Substitutions in a minibinder against a peptidase

The starting design is a 90-residue minibinder that lays one strand along a strand of its target, a peptidase, and rests its helices on the surface nearby. All structures and binding effects here are model predictions, not experimental measurements.

Target sequence: MPLVFRVSTRHSGARRFVRVTVYDTIEELRNAAHRYTRRLGTYQTGEFDQAYGVTHSFQRILIGADGEEQIPEGPTAAHIRLCQGRLGTSVVAHEATHAAMAIYDQDCLKKLGPVHEDMDREEVLCYLVGDLAARIVNLLYKYGCYDDVEM

Starting design: NIMDLFLPKGVSVKKGLLGLISFMIDYFKKPKIKSLLKQILSIVENAKDEEVSDEDKIKMGDLFFEIRKIDPDFRKEVNEVQRKYRRSLS

Computed backbone of the complex, before any changes:
Amino acid sequence: MPLVFRVSTRHSGARRFVRVTVYDTIEELRNAAHRYTRRLGTYQTGEFDQAYGVTHSFQRILIGADGEEQIPEGPTAAHIRLCQGRLGTSVVAHEATHAAMAIYDQDCLKKLGPVHEDMDREEVLCYLVGDLAARIVNLLYKYGCYDDVEM
Amino acid sequence: NIMDLFLPKGVSVKKGLLGLISFMIDYFKKPKIKSLLKQILSIVENAKDEEVSDEDKIKMGDLFFEIRKIDPDFRKEVNEVQRKYRRSLS
């Protein structure tokens, strides 16, 4: 049975959640990722054959007349799929970066612009990445996912 | 009146809305709410070029407002429905 938890961050100006699932095997991770893309109708043969982690994210759409309204408890912005035995810093940072970019796109891109145009915008993304990665690693540690590895 | 929706990334806005609105129709049980959601779905189905125009977004917003008159907690329920929809894709 996979480990499931959530982390959250507020560095985008809204509280956004990221769901994390840690599968027992790489095959379970890849099968779950395939099921997701099959359900969406975007499945491509072999798309996850080289993946050690997968992040699926969401885009934000406002329906109605002009005006902006932010929900105080934002919905889940991304789902990170990880695998036991492959929880090294490189994989966690890689997936956390995908989730951070999704959050930036949802909350910041229209107000601030593309991240590469300004140091202040880069700092928002950097804080999102750092906050998410640290929270994920802390929970992985708490749940014993690193018990066989010296930290 | 604004509805804040979150759709899967990697599909068109039209396709994402079709999936979410269809899930909402199955979730809500009151016939009047289902009927209004089906009208919203029809707007999305008739959208051109895999996009939803600003005019269509306004029409959809008006229909969502009609639902909120029937169910004052609708916005809160939609947040829960979206959570369940995301889990159904997982």
């Amino acid at each position: 049975m996979p480990l499931v938890f959530r982390v959250s961050t507020r560095h985008s100006g809204a509280r956004r959640f990221v769901r994390v699932t840690v599968y027992d095997t790489i095959e379970e991770l890849r099968n779950a990722a395939h099921r997701y893309t099959r359900r969406l109708g975007t499945y491509q043969t072999g798309e996850f054959d080289q993946a050690y982690g997968v992040t699926h994210s969401f885009q934000r759409i406002l329906i109605g007349a002009d005006g902006e309204e932010q929900i105080p408890e934002g919905p889940t912005a991304a789902h990170i799929r990880l695998c036991q035995g492959r929880l090294g810093t490189s994989v966690v940072a890689h997936e956390a970066t995908h989730a951070a970019m999704a959050i930036y796109d949802q909350d910041c891109l229209k107000k601030l612009g593309p991240v590469h145009e300004d140091m202040d915008r880069e700092e928002v993304l950097c804080y999102l990445v750092g906050d998410l990665a640290a929270r994920i690693v802390n929970l992985l540690y708490k749940y014993g996912c690193y018990d066989d590895v010296e930290m | 009146n604004i509805m804040d929706l979150f759709l899967p990334k990697g599909v068109s806005v039209k396709k994402g809305l079709l999936g979410l609105i269809s899930f909402m129709i199955d979730y809500f049980k009151k016939p009047k709410i289902k009927s209004l959601l089906k009208q919203i779905l029809s707007i999305v189905e008739n959208a051109k070029d895999e996009e939803v125009s600003d005019e269509d977004k306004i029409k959809m917003g008006d229909l969502f407002f009609e639902i909120r008159k029937i169910d004052p907690d609708f916005r809160k329920e939609v947040n829960e429905v979206q959570r369940k929809y995301r889990r159904s894709l997982s």

Residues belong to the binder unless marked as the target's. The backbones of M3, L5, L7 and K9 hydrogen-bond to those of target I63, I61, Q59 and S57. Nonpolar side chains cover target I61 and I63 on one face of this pairing, while D4 and F6 meet target R60 on the other. The last helix reaches target Y36, R39 and F58.

Variant 1. L7Q/M60I changes a strand leucine that lies against target I61 and a helix methionine that touches target I63. Computed scoring places it far below the starting design, which remains the working design. Both new residues keep those contacts, but K57 loses its backbone hydrogen bond to target G64. A polar amide or a β-branched side chain may suit this nonpolar patch poorly; the two effects are not separated.

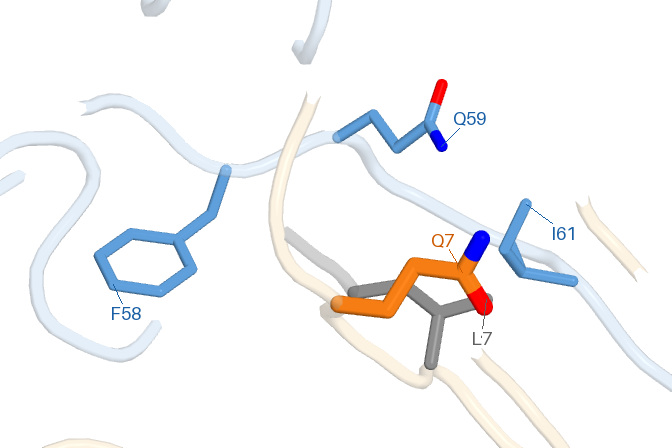
L7Q beside target Q59 and I61, with the old side chain gray, the new one orange and target residues blue. The close-ups each come from a single predicted structure, whose polar contacts are dashed; only those that persist from model to model count as bonds in the text.

Variant 2. L5N/S90Y replaces a strand leucine resting on target I63 and the terminal serine, which hydrogen-bonds to target H79. With this pair in place, the binder is predicted to bind far more loosely. The model settles on no reliable arrangement, so contacts cannot explain the loss.

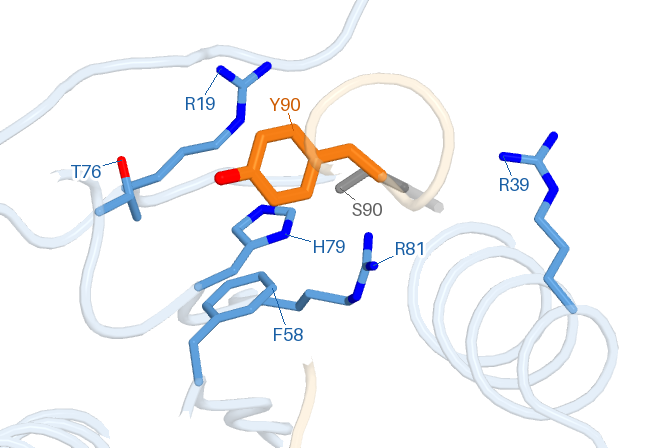
S90Y with target R19, R39, H79 and R81.

Variant 3. I2G removes a loop side chain that touches target L62, A65, D66 and G67. Predicted affinity rises above that of the working design, and I2G is carried forward. G2 only grazes this region, while V11 gains contact with target T42 and N79 with target P72. A flexible glycine may let the rest of the binder settle more comfortably.

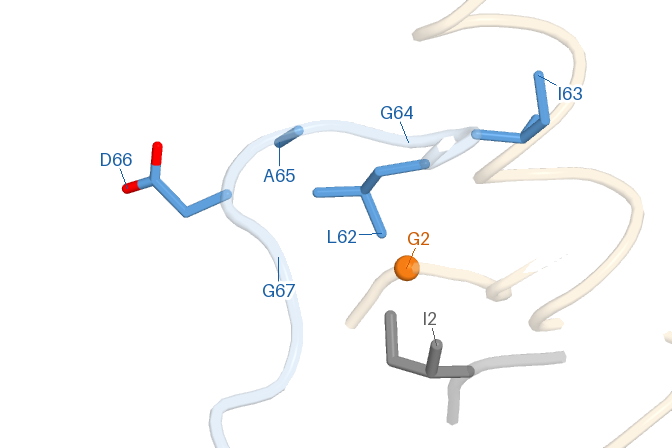
I2G with target L62, A65, D66 and G67.

Variant 4. F6E puts an acid in place of a strand ring that contacts target R60, P75 and Q106. What it produces in the model is weaker binding. E6 forms a salt bridge with target R60 and touches target F58, but leaves the other two partners. The charge pair apparently does not repay the lost nonpolar packing.

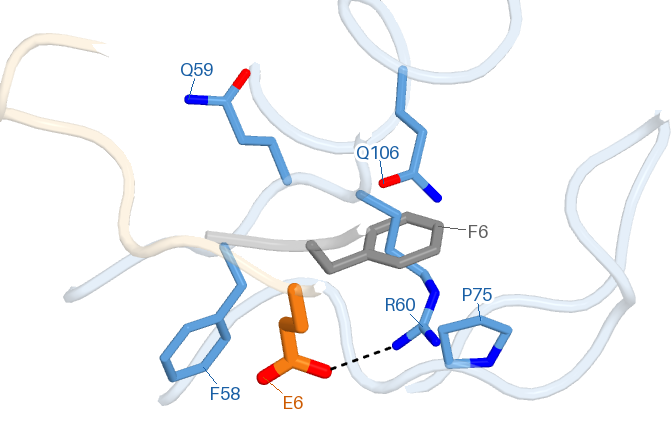
F6E with target F58, R60, P75 and Q106.

Variant 5. D4E/K9M alters two salt-bridging residues, D4 opposite target R60 and K9 opposite target D105. The prediction places it below the working design. E4 keeps its bridge and reaches target I71, whereas M9 keeps the backbone pairing but has no charge to offer. That loss may contribute, although the longer acid could also be responsible.

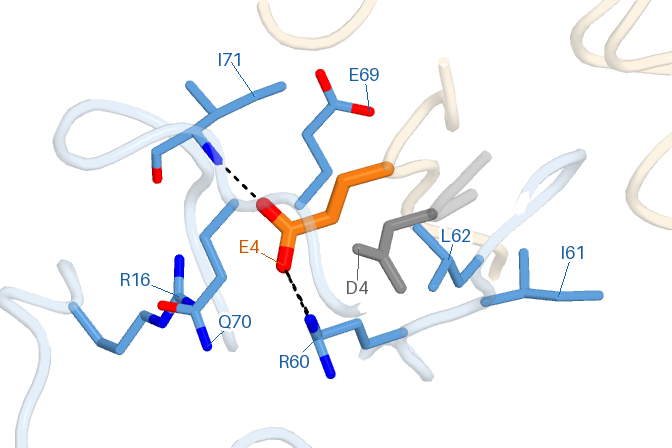
D4E with target R60, E69 and I71.

Variant 6. L5M changes the leucine that pairs with target I61 and leans on target I63. With methionine there, the binder is expected to bind about as before, and L5 stays. The backbone bond survives while the side-chain contact goes, suggesting some latitude in how this position packs.

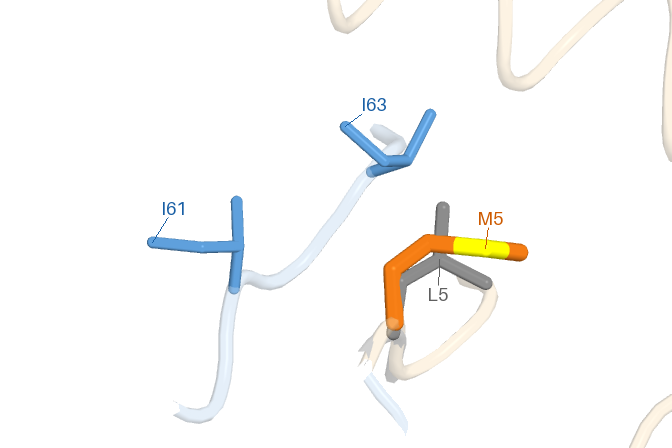
L5M with target I61 and I63.

Variant 7. D4Q/N79W replaces the acid that bridges to target R60 near target E68, and a last-helix asparagine touching target P72. Modelled affinity stays about level, so neither is kept. Q4 hydrogen-bonds to target R60, and W79 extends to target P75. Relief of repulsion from target E68, or the added packing, may offset the lost bridge.

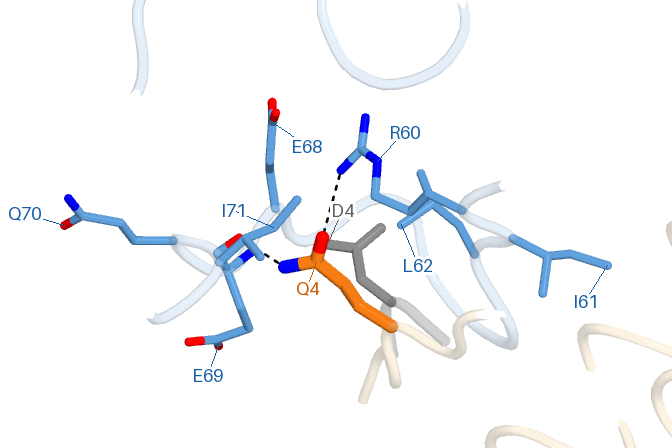
D4Q with target R60, L62, E68 and E69.

Variant 8. M3Q/N79D changes a methionine whose backbone pairs with target I63, along with the asparagine on target P72. The computed result is essentially unaltered binding, and the working design stands. Q3 keeps the pairing, and D79 only brushes the proline. Position 3 seems to work mainly through its backbone.

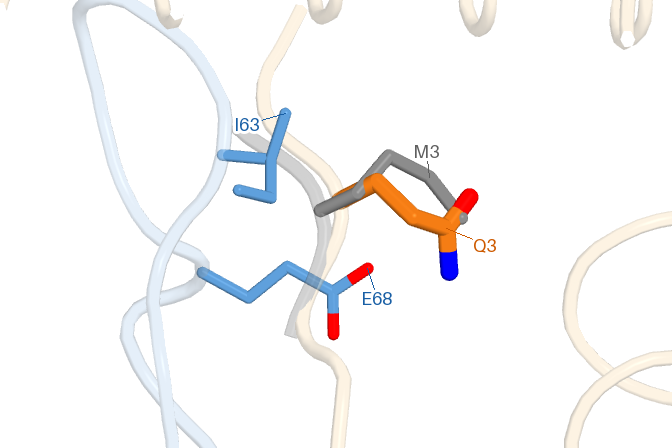
M3Q with target I63 and E68.

Variant 9. F6M/K9T exchanges the ring on target R60, P75 and Q106 and the lysine bridging to target D105. Scoring in the model places it level with the working design, and it is set aside. M6 retains only target R60; T9 loses the bridge but adds hydrogen bonds to target S57. These may compensate, so neither ring nor bridge appears indispensable.

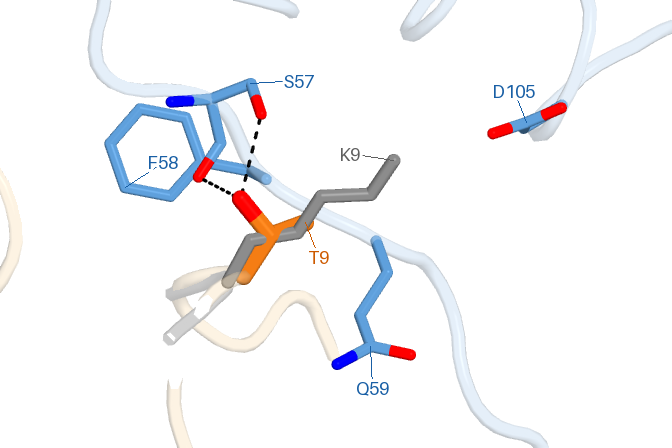
K9T with target S57, F58, Q59 and D105.

Variant 10. K9R changes that same loop lysine, which also lies along target S57, F58 and Q59. Once arginine is in place, the binder is predicted to hold the target as before, so K9 stays. R9 reproduces the contacts, including the bridge to target D105, which likely explains the tie.

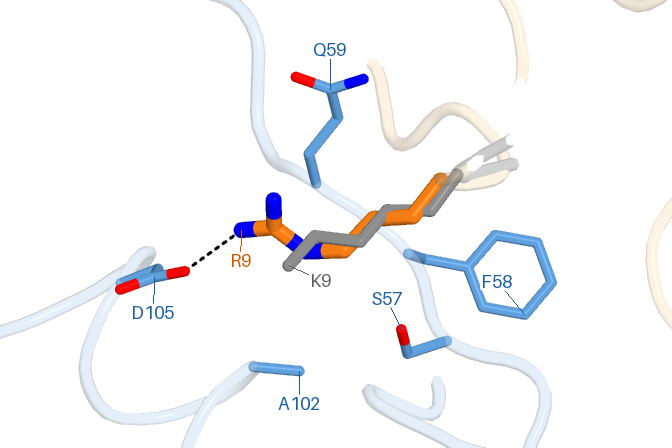
K9R with target S57, F58, Q59 and D105.

Variant 11. D4L/F64I replaces the acid paired with target R60 and a helix phenylalanine on target I63. Predicted affinity sinks below that of the working design. L4 touches target R60 and L62 without a polar bond, and I64 still reaches target I63. Leaving the arginine without its polar partner is a plausible cost, though the smaller residue at 64 may share the blame.

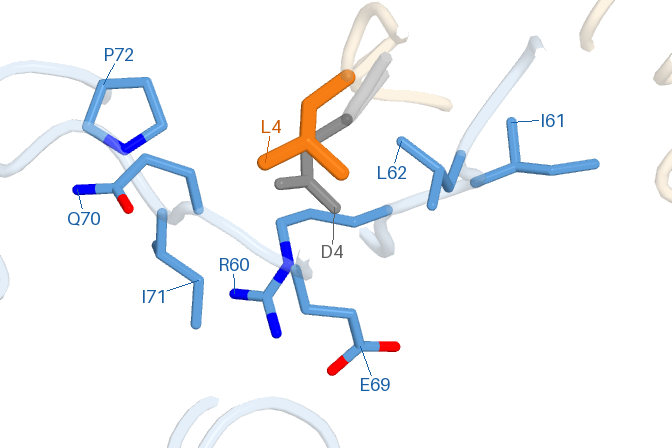
D4L with target R60, L62 and I71.

Variant 12. N79V changes the helix asparagine that rests on target P72. What it produces is no clear change in computed binding, and N79 stays. V79 just skims target E73, G74 and P75. Together with the tryptophan and aspartate variants, this suggests that the position contributes little.

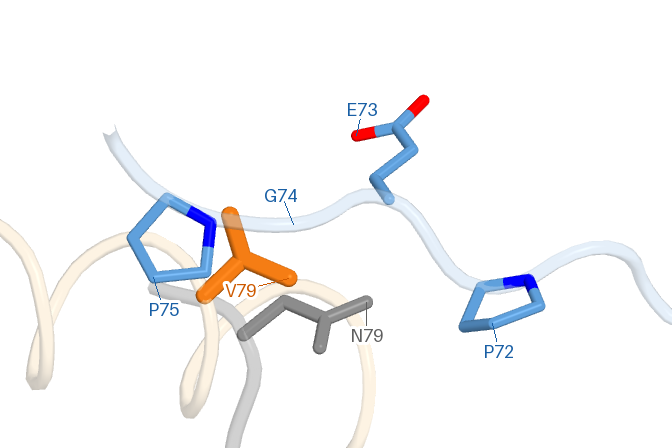
N79V with target P72, E73, G74 and P75.

Variant 13. R83E/R86D reverses two charges in the last helix, where R83 has no steady partner and R86 touches target F58. Computed scoring places it above the working design, and both substitutions are carried forward. Each acid forms a salt bridge with target R19; E83 also hydrogen-bonds to target T76, and D86 to target Y36. Acids probably complement this basic site better than arginines, though neither is tested alone.

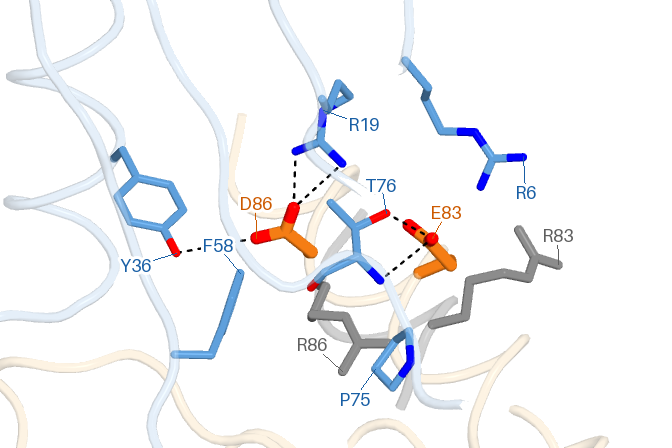
R83E/R86D with target R19, Y36, F58, P75 and T76.

Variant 14. L5F/L17M changes two leucines touching target I63, one in the strand and one in the first helix. With both replaced, the binder is expected to bind much as before, and the leucines stay. F5 and M17 maintain the contact, so this patch seems to accept several nonpolar shapes.

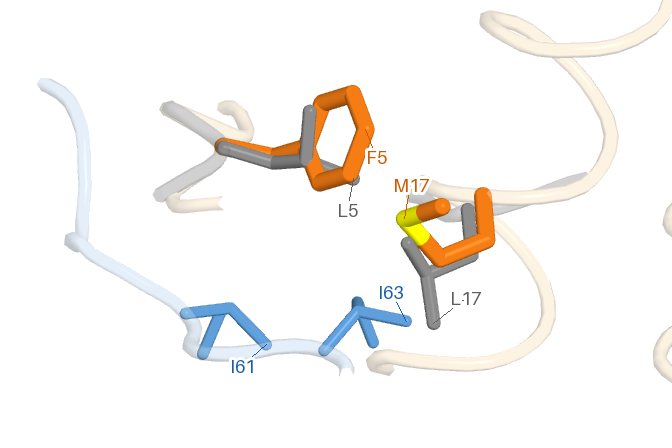
L5F/L17M with target I61 and I63.

Variant 15. M3L changes the strand residue paired with target I63. Modelled affinity stays level with that of the working design, which keeps M3. L3 makes the same backbone bond, again implying that the side chain matters little.

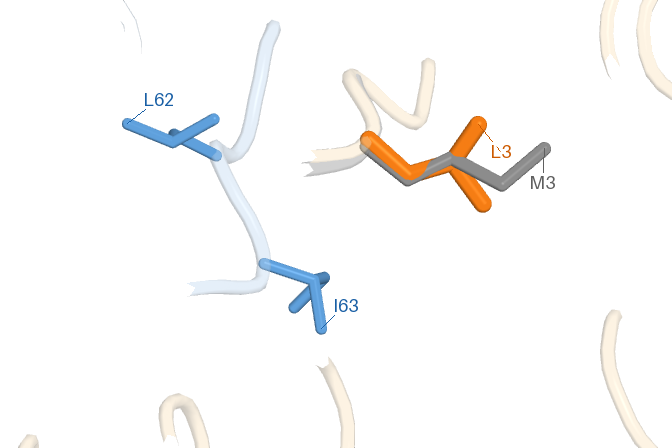
M3L with target L62 and I63.

Variant 16. L7A/S88Y shortens the leucine on target I61 and enlarges a last-helix serine whose backbone hydrogen-bonds to target R39. What the pair produces is tighter predicted binding, and both are carried forward. A7 keeps its backbone bond to target Q59 but leaves target I61, which V13 and L17 now touch. Y88 shows only the existing backbone bond, while L89 gains packing against target R39. Alanine may make room for the first helix, but the credit cannot be divided.

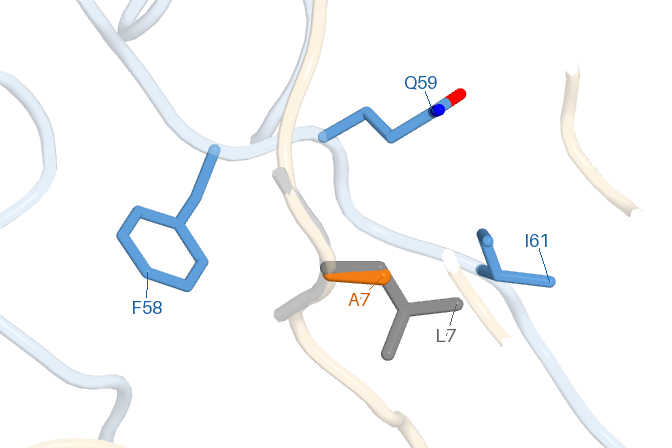
L7A with target F58, Q59 and I61.

Variant 17. I58Q changes a third-helix isoleucine in glancing contact with target G64 and A65. The prediction places it level with the working design, and I58 stays. Q58 sits more fully against target G64, apparently too small a gain to matter.

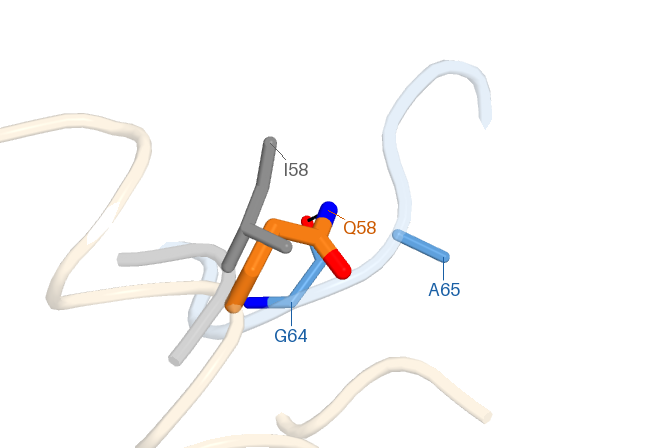
I58Q with target G64 and A65.

The best design of the series is I2G/L7A/R83E/R86D/S88Y. It is predicted to bind far better than the starting design, and its interface is modelled with confidence.

Final design: NGMDLFAPKGVSVKKGLLGLISFMIDYFKKPKIKSLLKQILSIVENAKDEEVSDEDKIKMGDLFFEIRKIDPDFRKEVNEVQEKYDRYLS

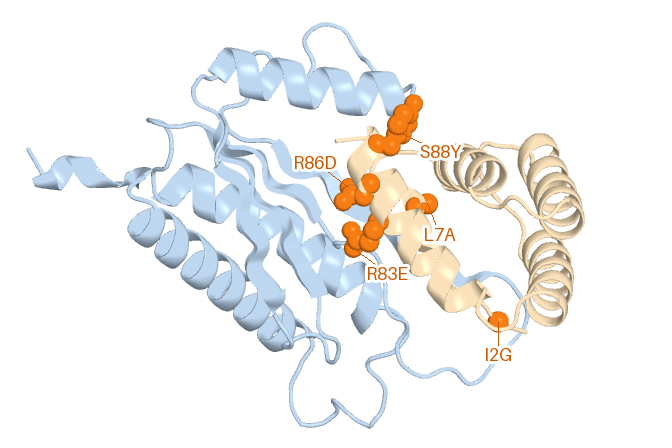
The final complex, with the target pale blue, the binder pale orange and the side chains that differ from the start as orange spheres.

The predictions favor a binder whose positions 3, 5, 7 and 9 pair through the backbone with the target strand from S57 to I63. Target I61 and I63 want nonpolar cover, supplied by L5, V13, L17, M60 and F64. Position 7 can be small, at least alongside Y88, and glycine is preferred to isoleucine at 2. Near target R60, the favored designs have aspartate or glutamine at 4 and a nonpolar residue at 6. Position 9 does well with a base facing target D105, and threonine is tolerated alongside M6. In the last helix, the predictions favor acids at 83 and 86 as a pair, near target R19 and T76, with L89 against target Y36 and R39. Positions 3, 58 and 79 accept the substitutions tried.

The clearest things to avoid are glutamate at 6 and the arginine pair at 83 and 86. Polar amides at 5 or 7, and leucine at 4, also warrant caution, although each is predicted to weaken binding only in company with a second substitution.